Scientist: The target is a DUF1573 domain-containing protein from Alistipes.

Target sequence: MKRCWILLPLLLASCRGGGSDSRELMTANLSALETAVDMESRRVDGDDVLAFDEMVVDLGEVPLGESRTIRVEAENVAQKPVVVLEAYTSCDCTKVSFGKKPVRSGETIVFTVDFSADLAGTFFKKIAVRHSLSDKPVSFAIEGTVIKK

Starting minibinder: QLLSYMKKMYNYFKEKGDEDFKDFFEVFINMYERDPKGVRGIKKITKEYYEEYKKYEEYRKILEKLKYFLRIA

The two are predicted to dock like this:
Amino acid sequence: MKRCWILLPLLLASCRGGGSDSRELMTANLSALETAVDMESRRVDGDDVLAFDEMVVDLGEVPLGESRTIRVEAENVAQKPVVVLEAYTSCDCTKVSFGKKPVRSGETIVFTVDFSADLAGTFFKKIAVRHSLSDKPVSFAIEGTVIKK
Amino acid sequence: QLLSYMKKMYNYFKEKGDEDFKDFFEVFINMYERDPKGVRGIKKITKEYYEEYKKYEEYRKILEKLKYFLRIA
């Protein structure tokens, strides 16, 4: 059975292998079958316009008061050029910069992430990226542990 | 008008073989056609490109005209 239930909350309703009826399948409908024929092209127009090399980057242990700079690469898997418009983070501890030029189909863009370790403990910081091809942002994250020196 | 200018510039840069500015205007056309009332993203990118390219006279003139159609000061 697929391990999609590990990823499942979005499909919840039901993915499982639980075998029982689930809400996600109550409208697993004929339109989904017809749409599957177009999935390859719709995939490039949909949620995965930017495919990240690494969706969650583990920074490991970072001493309190120190900073880390990392680079996260993504490929434009769409069939059209894309521009990254904005990158959002939840706190001032994480700053993201990126190139402003169009990224052609199959080309790579680099996100430079500057993390400042200003609060001890474990962290998980999501970066949401808005781009020019749809209203649906893509995301990646950094994680790790800020330790006292 | 904004859209017709962007299409004209797309074709101009395509003919010239300037792939970067061709792609720039293709992105703008795609954004505008998806949301004609919302030009905030187009304005943002235009300002950023103007600052980088204004030292080159041809690009500066083209971007100044684009700024005019976008009503950027």

Colleague: All structures and outcomes here are computed predictions, and none is confirmed by experiment.

Scientist: The binder's Tyr49, on helix 3, only grazes the target's Lys100, Lys101 and Pro102. Would Tyr49 to Glu be a step backward?

Colleague: Yes, predicted binding worsens sharply, so the starting design remains our reference. The variant has no reliable placement on the target. An acid near lysines sounds attractive, and the tyrosine's faint contacts don't explain so large a loss.

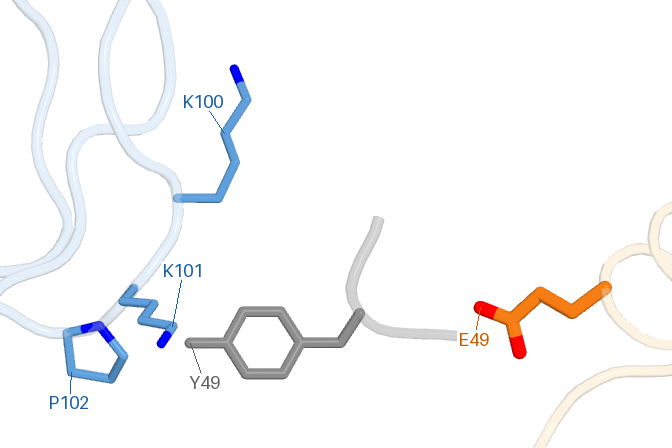
Tyr49 to Glu, overlaid on the reference pose, with the old side chain gray, the new one orange and target Lys100, Lys101 and Pro102 blue. In every panel, a dashed line is a polar contact in that particular model; some don't hold up in repeat predictions, and the text doesn't count them.

Scientist: Gly41, also on binder helix 3, has no steady contact with the target. Is the Gly41 to Asp variant a tighter or a looser binder than the reference?

Colleague: Much tighter, by prediction, and it becomes the reference. Asp41 rests against the target's Leu85 and forms a salt bridge with its Arg130, both on strands. Binder Tyr49 also gains a hydrogen bond to the backbone of target Lys100, while binder Arg40 loses its bridge to target Glu86. The gain probably comes from adding packing and a complementary charge where glycine offers neither.

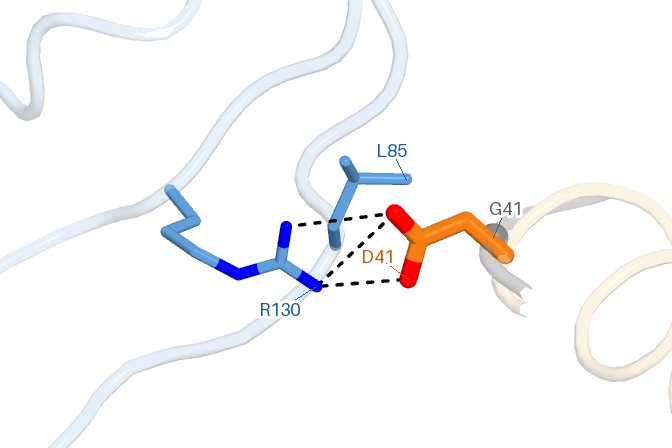
Gly41 to Asp, with target Leu85 and Arg130.

Scientist: On binder helix 2, Asp20 forms salt bridges with the target's Lys101 and Arg104. Is Asp20 to Glu better, worse or the same for binding?

Colleague: Better in the prediction, so it is carried forward. Glu20 lies against Lys101 and keeps that bridge, while the binder's Glu19 picks up Arg104. Binder Tyr49 loses its hydrogen bond. The extra methylene may let the neighboring acids each serve a separate positive group on this target loop.

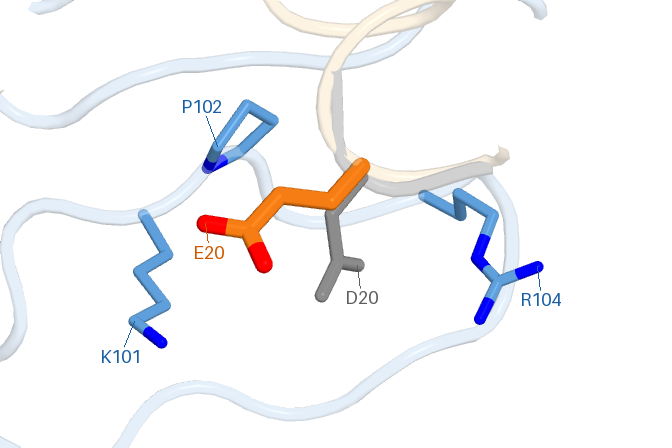
Asp20 to Glu, with target Lys101, Pro102 and Arg104.

Scientist: Binder Glu26 rests on target Pro81, and binder Asp41 sits near target Glu86 while contacting Leu85 and Arg130. I only have budget for variants that improve binding. Does Glu26 to Tyr with Asp41 to Gln qualify?

Colleague: It doesn't; predicted binding falls steeply. Tyr26 still meets Pro81, and Gln41 touches Leu85 and hydrogen-bonds to Glu86. But the Arg130 bridge is gone, the binder shifts, and its Glu19 loses the bridge to target Arg104. The missing charge at position 41 is a plausible cause, though the replacements can't be separated here.

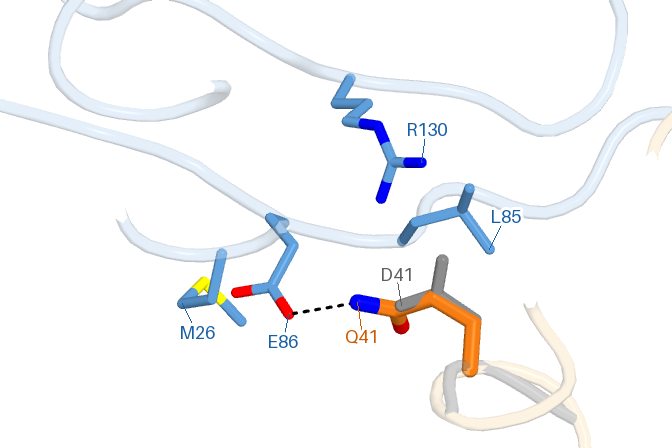
Asp41 to Gln, with the reference overlaid on the new pose beside target Leu85, Glu86 and Arg130.

Scientist: In the current reference, binder Tyr49 still just brushes the target's Lys100, Lys101 and Pro102. Would Tyr49 to Glu be a step backward in this setting?

Colleague: Yes, a large one for predicted binding, and again no dependable pose emerges. Having Asp41 and Glu20 in the binder doesn't rescue it. The tyrosine might support the binder's own fold, but the target contacts can't establish that.

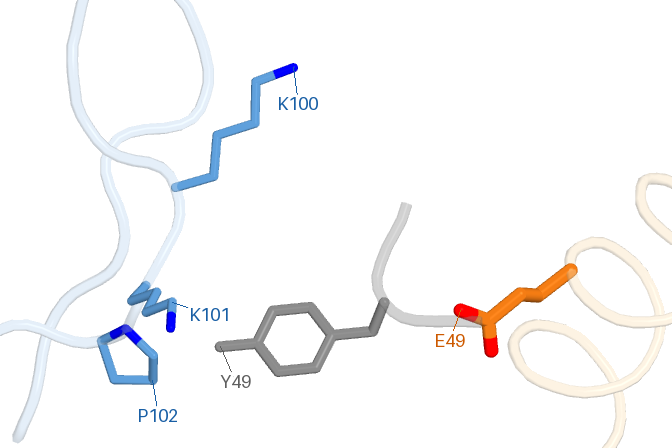
Tyr49 to Glu, overlaid on the reference pose near target Lys100, Lys101 and Pro102.

Scientist: Arg34, on binder helix 2, hydrogen-bonds to the backbone of target Ser132. Relative to the reference, is Arg34 to His tighter or looser?

Colleague: Looser, as modelled. His34 makes no lasting contact with the target, and the pose shifts. Histidine is shorter and usually uncharged, so it probably can't reach the loop backbone as arginine does.

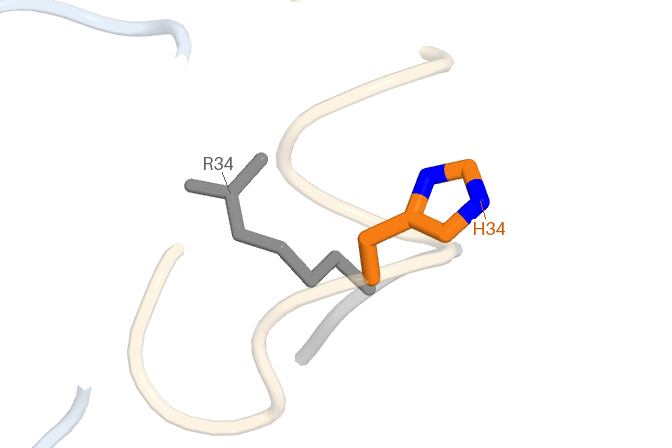
Arg34 to His, with the reference overlaid on the new pose and no target residue near enough to draw.

Scientist: Binder Glu20 pairs with target Lys101, and binder Val27 nestles against target Pro81 and Val83. Is Glu20 to Tyr plus Val27 to Tyr better, worse or the same?

Colleague: Far worse in predicted binding, with no trustworthy pose to read contacts from. Tyrosine can't make the salt bridge at position 20, and its ring may be too bulky for the hydrophobic spot that valine fills. Either replacement, or both, could be responsible.

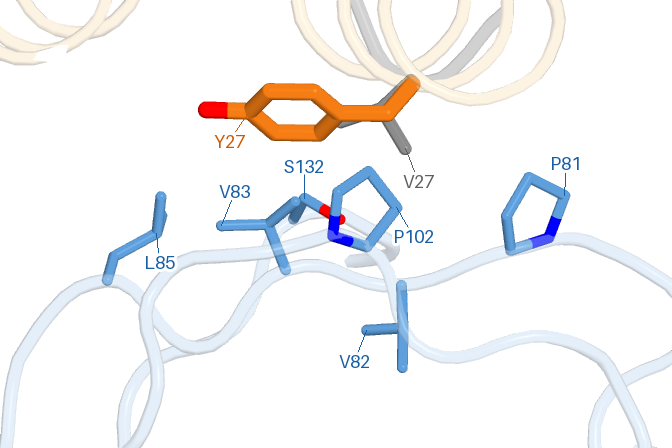
Val27 to Tyr, overlaid on the reference pose among target residues including Pro81, Val83 and Leu85.

Scientist: Take Glu26 to Arg with Tyr49 to Phe. The glutamate leans on target Pro81, and the tyrosine skims the target loop from Lys100 to Pro102. Does this pair earn a place in my budget?

Colleague: It doesn't; computed binding drops a long way, and the binder's placement becomes uncertain. Arginine could be unwelcome near the target's positively charged loops, or the tyrosine hydroxyl could matter. This variant doesn't distinguish those possibilities.

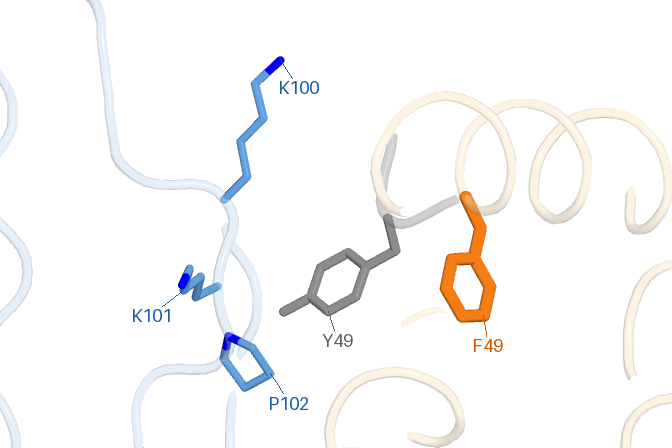
Tyr49 to Phe, overlaid on the reference pose near target Lys100, Lys101 and Pro102.

Scientist: Back to binder Arg34 and its hydrogen bond to the backbone of target Ser132. Would Arg34 to Lys set the binder back?

Colleague: Yes, predicted binding worsens greatly. Lys34 bonds to the backbone of target Leu133 instead. Positive charge alone seems insufficient, perhaps because arginine's flat guanidinium group offers more reach and more hydrogen-bond donors. The contacts don't explain why lysine fares even worse than histidine.

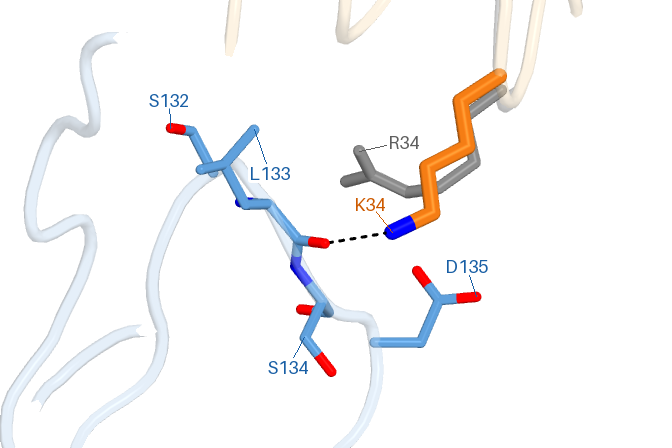
Arg34 to Lys, with target Ser132, Leu133, Ser134 and Asp135.

Scientist: Glu52, on binder helix 3, has only a glancing contact with target Lys101. Does Glu52 to Asp bind more tightly or more loosely?

Colleague: Neither; predicted affinity roughly matches the reference, which keeps Glu52. Asp52 has no steady partner. Elsewhere, binder Ile45 gains packing against target Val83, while binder Met31 loses it against target Leu85. Position 52 is probably too peripheral for the shortening to matter.

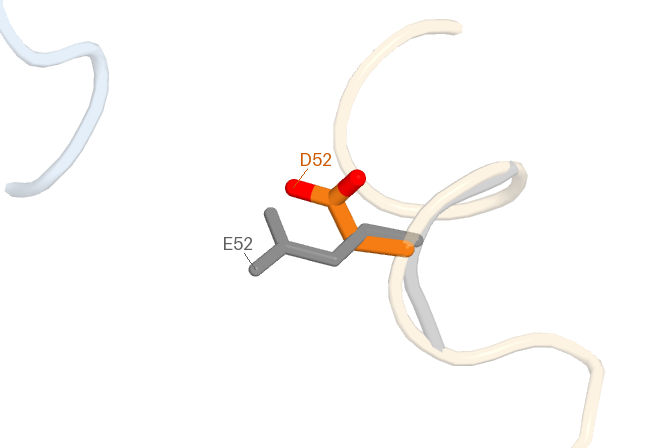
Glu52 to Asp, with the reference overlaid on the new pose and no target residue in drawing range.

Scientist: Binder Glu19 makes a salt bridge with target Arg104. Is Glu19 to Ile better, worse or the same as the reference?

Colleague: About the same, by prediction, so Glu19 stays. Ile19 lies against Arg104, and that packing may offset the lost bridge. An exposed charge pair can also be worth little, because water competes for both partners.

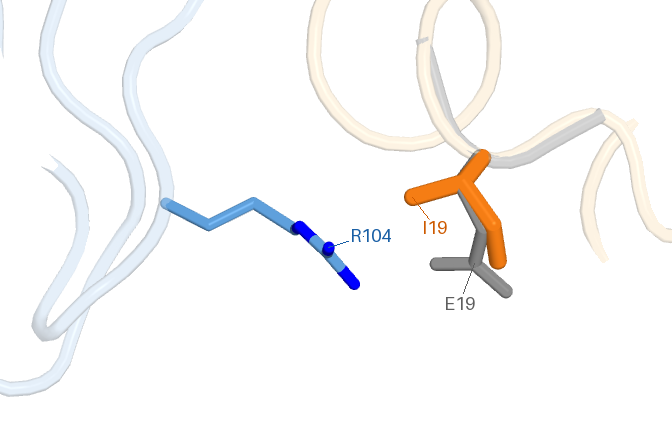
Glu19 to Ile, with the reference overlaid on the new pose beside target Arg104.

Scientist: Binder Asp41 contacts target Leu85 and Arg130, while binder Glu52 hardly reaches target Lys101. If I pay only for improved binding, does Asp41 to Met with Glu52 to Asn qualify?

Colleague: No, expected binding goes down heavily. Met41 lies against the target's Leu85 and Glu86 but can't pair with Arg130, and Asn52 holds no steady contact. Binder Arg40 regains its bridge to Glu86, while binder Asp23 loses packing against target Arg104. Hydrophobic contact may be a poor substitute for the Arg130 bridge, although Asn52 could share the blame.

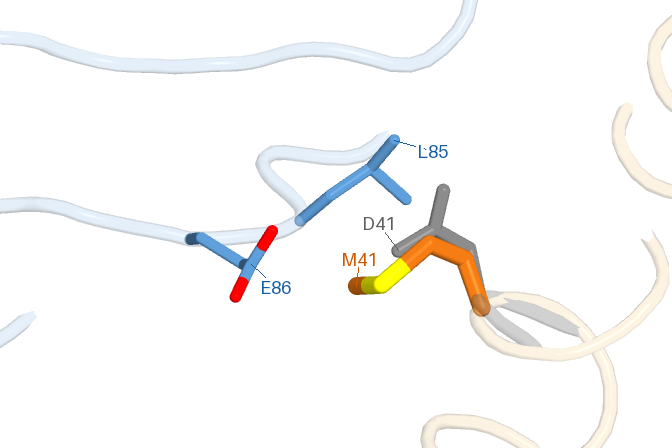
Asp41 to Met, with the reference overlaid on the new pose beside target Leu85 and Glu86.

Scientist: What about Asp41 to Asn alone, at that same spot against the target's Leu85 and Arg130? Is that a step backward?

Colleague: Yes, modelled binding worsens. Asn41 keeps the Leu85 packing but loses the salt bridge. Since asparagine is nearly the same size as aspartate, this is the cleanest sign that the negative charge matters, apparently outweighing any repulsion from the target's nearby Glu86.

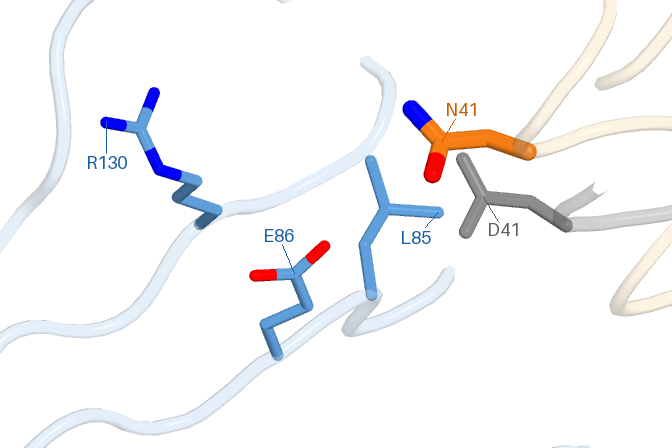
Asp41 to Asn, with target Leu85, Glu86 and Arg130.

Scientist: Asn30, on binder helix 2, lightly touches target Lys80, and Gly38, on helix 3, has no steady partner. Is Asn30 to Asp with Gly38 to Asn tighter or looser than the reference?

Colleague: Tighter in the prediction, and both replacements enter the reference. Asp30 forms a salt bridge with Lys80, while Asn38 just brushes target Asp135. The new charge pair is the likelier explanation, but neither replacement appears alone, so the credit stays with the two together.

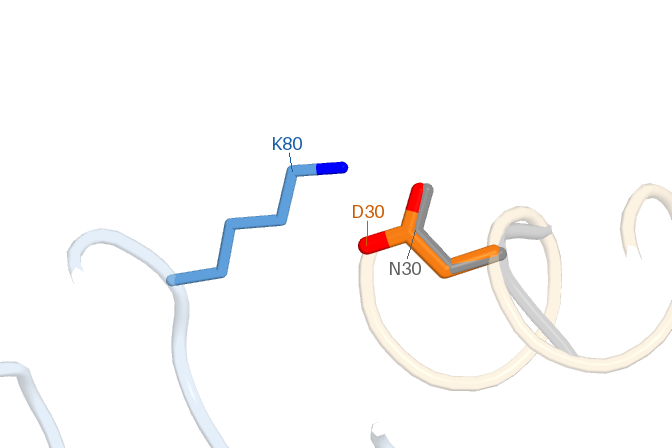
Asn30 to Asp, with the earlier binder overlaid on the new pose beside target Lys80.

Scientist: Binder Glu26 still rests on target Pro81, and binder Asp41 still engages target Leu85 and Arg130. Is Glu26 to Asp with Asp41 to Gly better, worse or the same?

Colleague: Much worse, as computed. Asp26 keeps the Pro81 contact, but Gly41 holds neither partner, and binder Arg34 loses its contacts with target Leu133 and Ser134. This mirrors the earlier gain from Asp41, which suggests its removal is the main cost, though Asp26 may contribute.

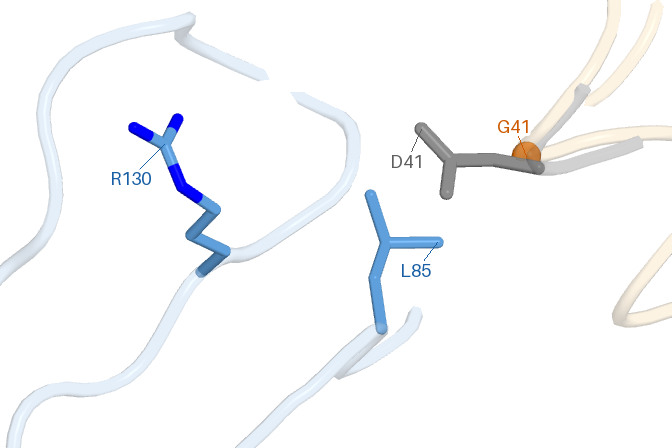
Asp41 to Gly, with target Leu85 and Arg130.

Scientist: Consider Glu26 to His, at the contact with target Pro81, together with Glu48 to Lys. Glu48, on binder helix 3, lies along target Lys100 and forms a salt bridge with it. Does this variant make my budget?

Colleague: It doesn't; predicted binding goes down. Both new side chains keep the packing, and binder Tyr49 settles against target Lys101, but the Lys100 bridge disappears. Putting a positive charge beside that lysine probably hurts, although the histidine's share is unknown.

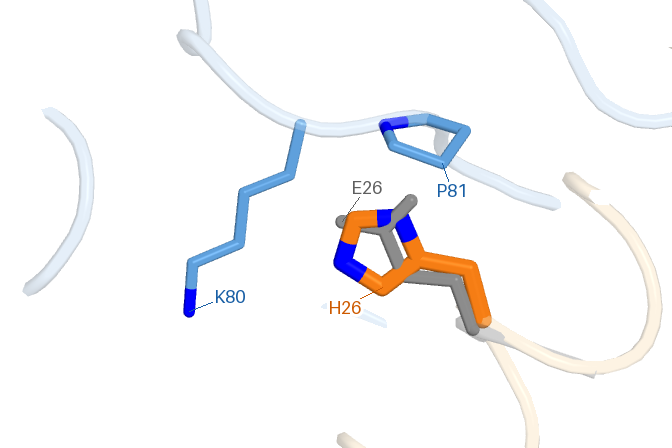
Glu26 to His, with target Lys80 and Pro81.

Scientist: In this reference, binder Arg34 hydrogen-bonds to the target backbone at Ser132 and Leu133, touches Ser134 and forms a salt bridge with Asp135. Would Arg34 to Thr be a step backward?

Colleague: Yes, binding is predicted to weaken, so Arg34 stays. Thr34 has no stable hold on the target, though binder Glu20 regains a bridge to target Lys101. Threonine is probably too short to reach the loop, and it has no charge to offer Asp135.

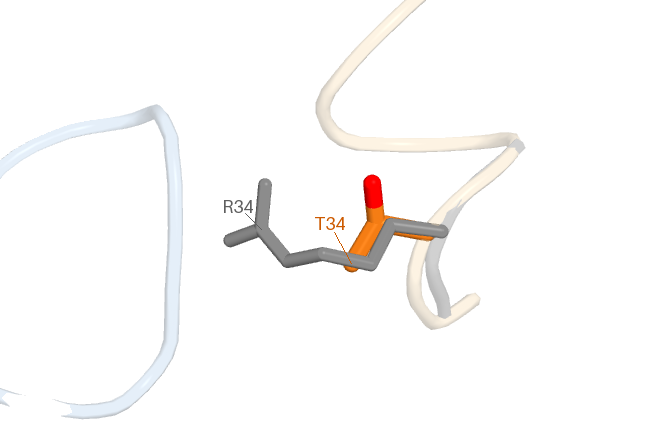
Arg34 to Thr, with the reference overlaid on the new pose and no target residue close enough to show.

Scientist: Which design ranks best overall?

Colleague: The one carrying Asp20 to Glu, Asn30 to Asp, Gly38 to Asn and Gly41 to Asp. Its predicted binding is far better than the starting design's, and its interface is modelled with confidence.

Its sequence is: QLLSYMKKMYNYFKEKGDEEFKDFFEVFIDMYERDPKNVRDIKKITKEYYEEYKKYEEYRKILEKLKYFLRIA

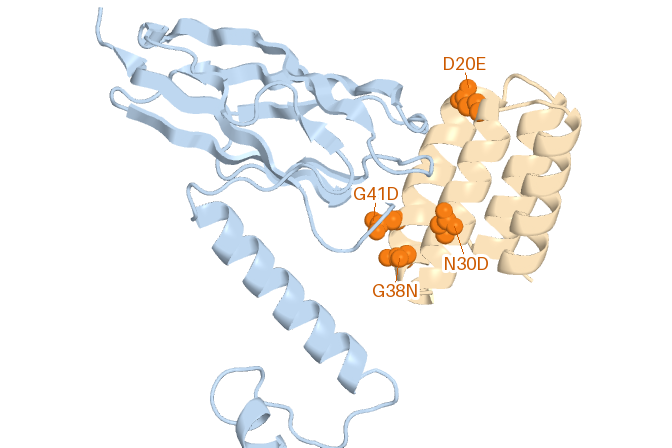
The whole final complex, with the target pale blue, the binder pale orange and the side chains that differ from the start as orange spheres.

Scientist: So what does this target want from a binder?

Colleague: The predictions favor acidic side chains around a compact hydrophobic center, presented by binder helices 2 and 3. In that center, the binder's Val27, Met31 and Ile45 cover the target's Pro81, Val83 and Leu85. Around it, binder Asp30 pairs with target Lys80, binder Glu48 with target Lys100, and binder Glu19 and Asp23 with target Arg104.

The best-supported preferences are aspartate at binder position 41, reaching the target's Leu85 and Arg130, and arginine at 34, gripping the target loop from Ser132 to Asp135. Glutamate is favored over aspartate at 20, beside target Lys101. Binder position 19 tolerates isoleucine, and 52 tolerates aspartate.

The predictions argue against removing the charge at 41, replacing Arg34 even with lysine, or putting glutamate in place of Tyr49, however slight that tyrosine's contacts look. A bulky ring at 27 and a positive charge at 48 also look worth avoiding, though that evidence comes only from paired replacements.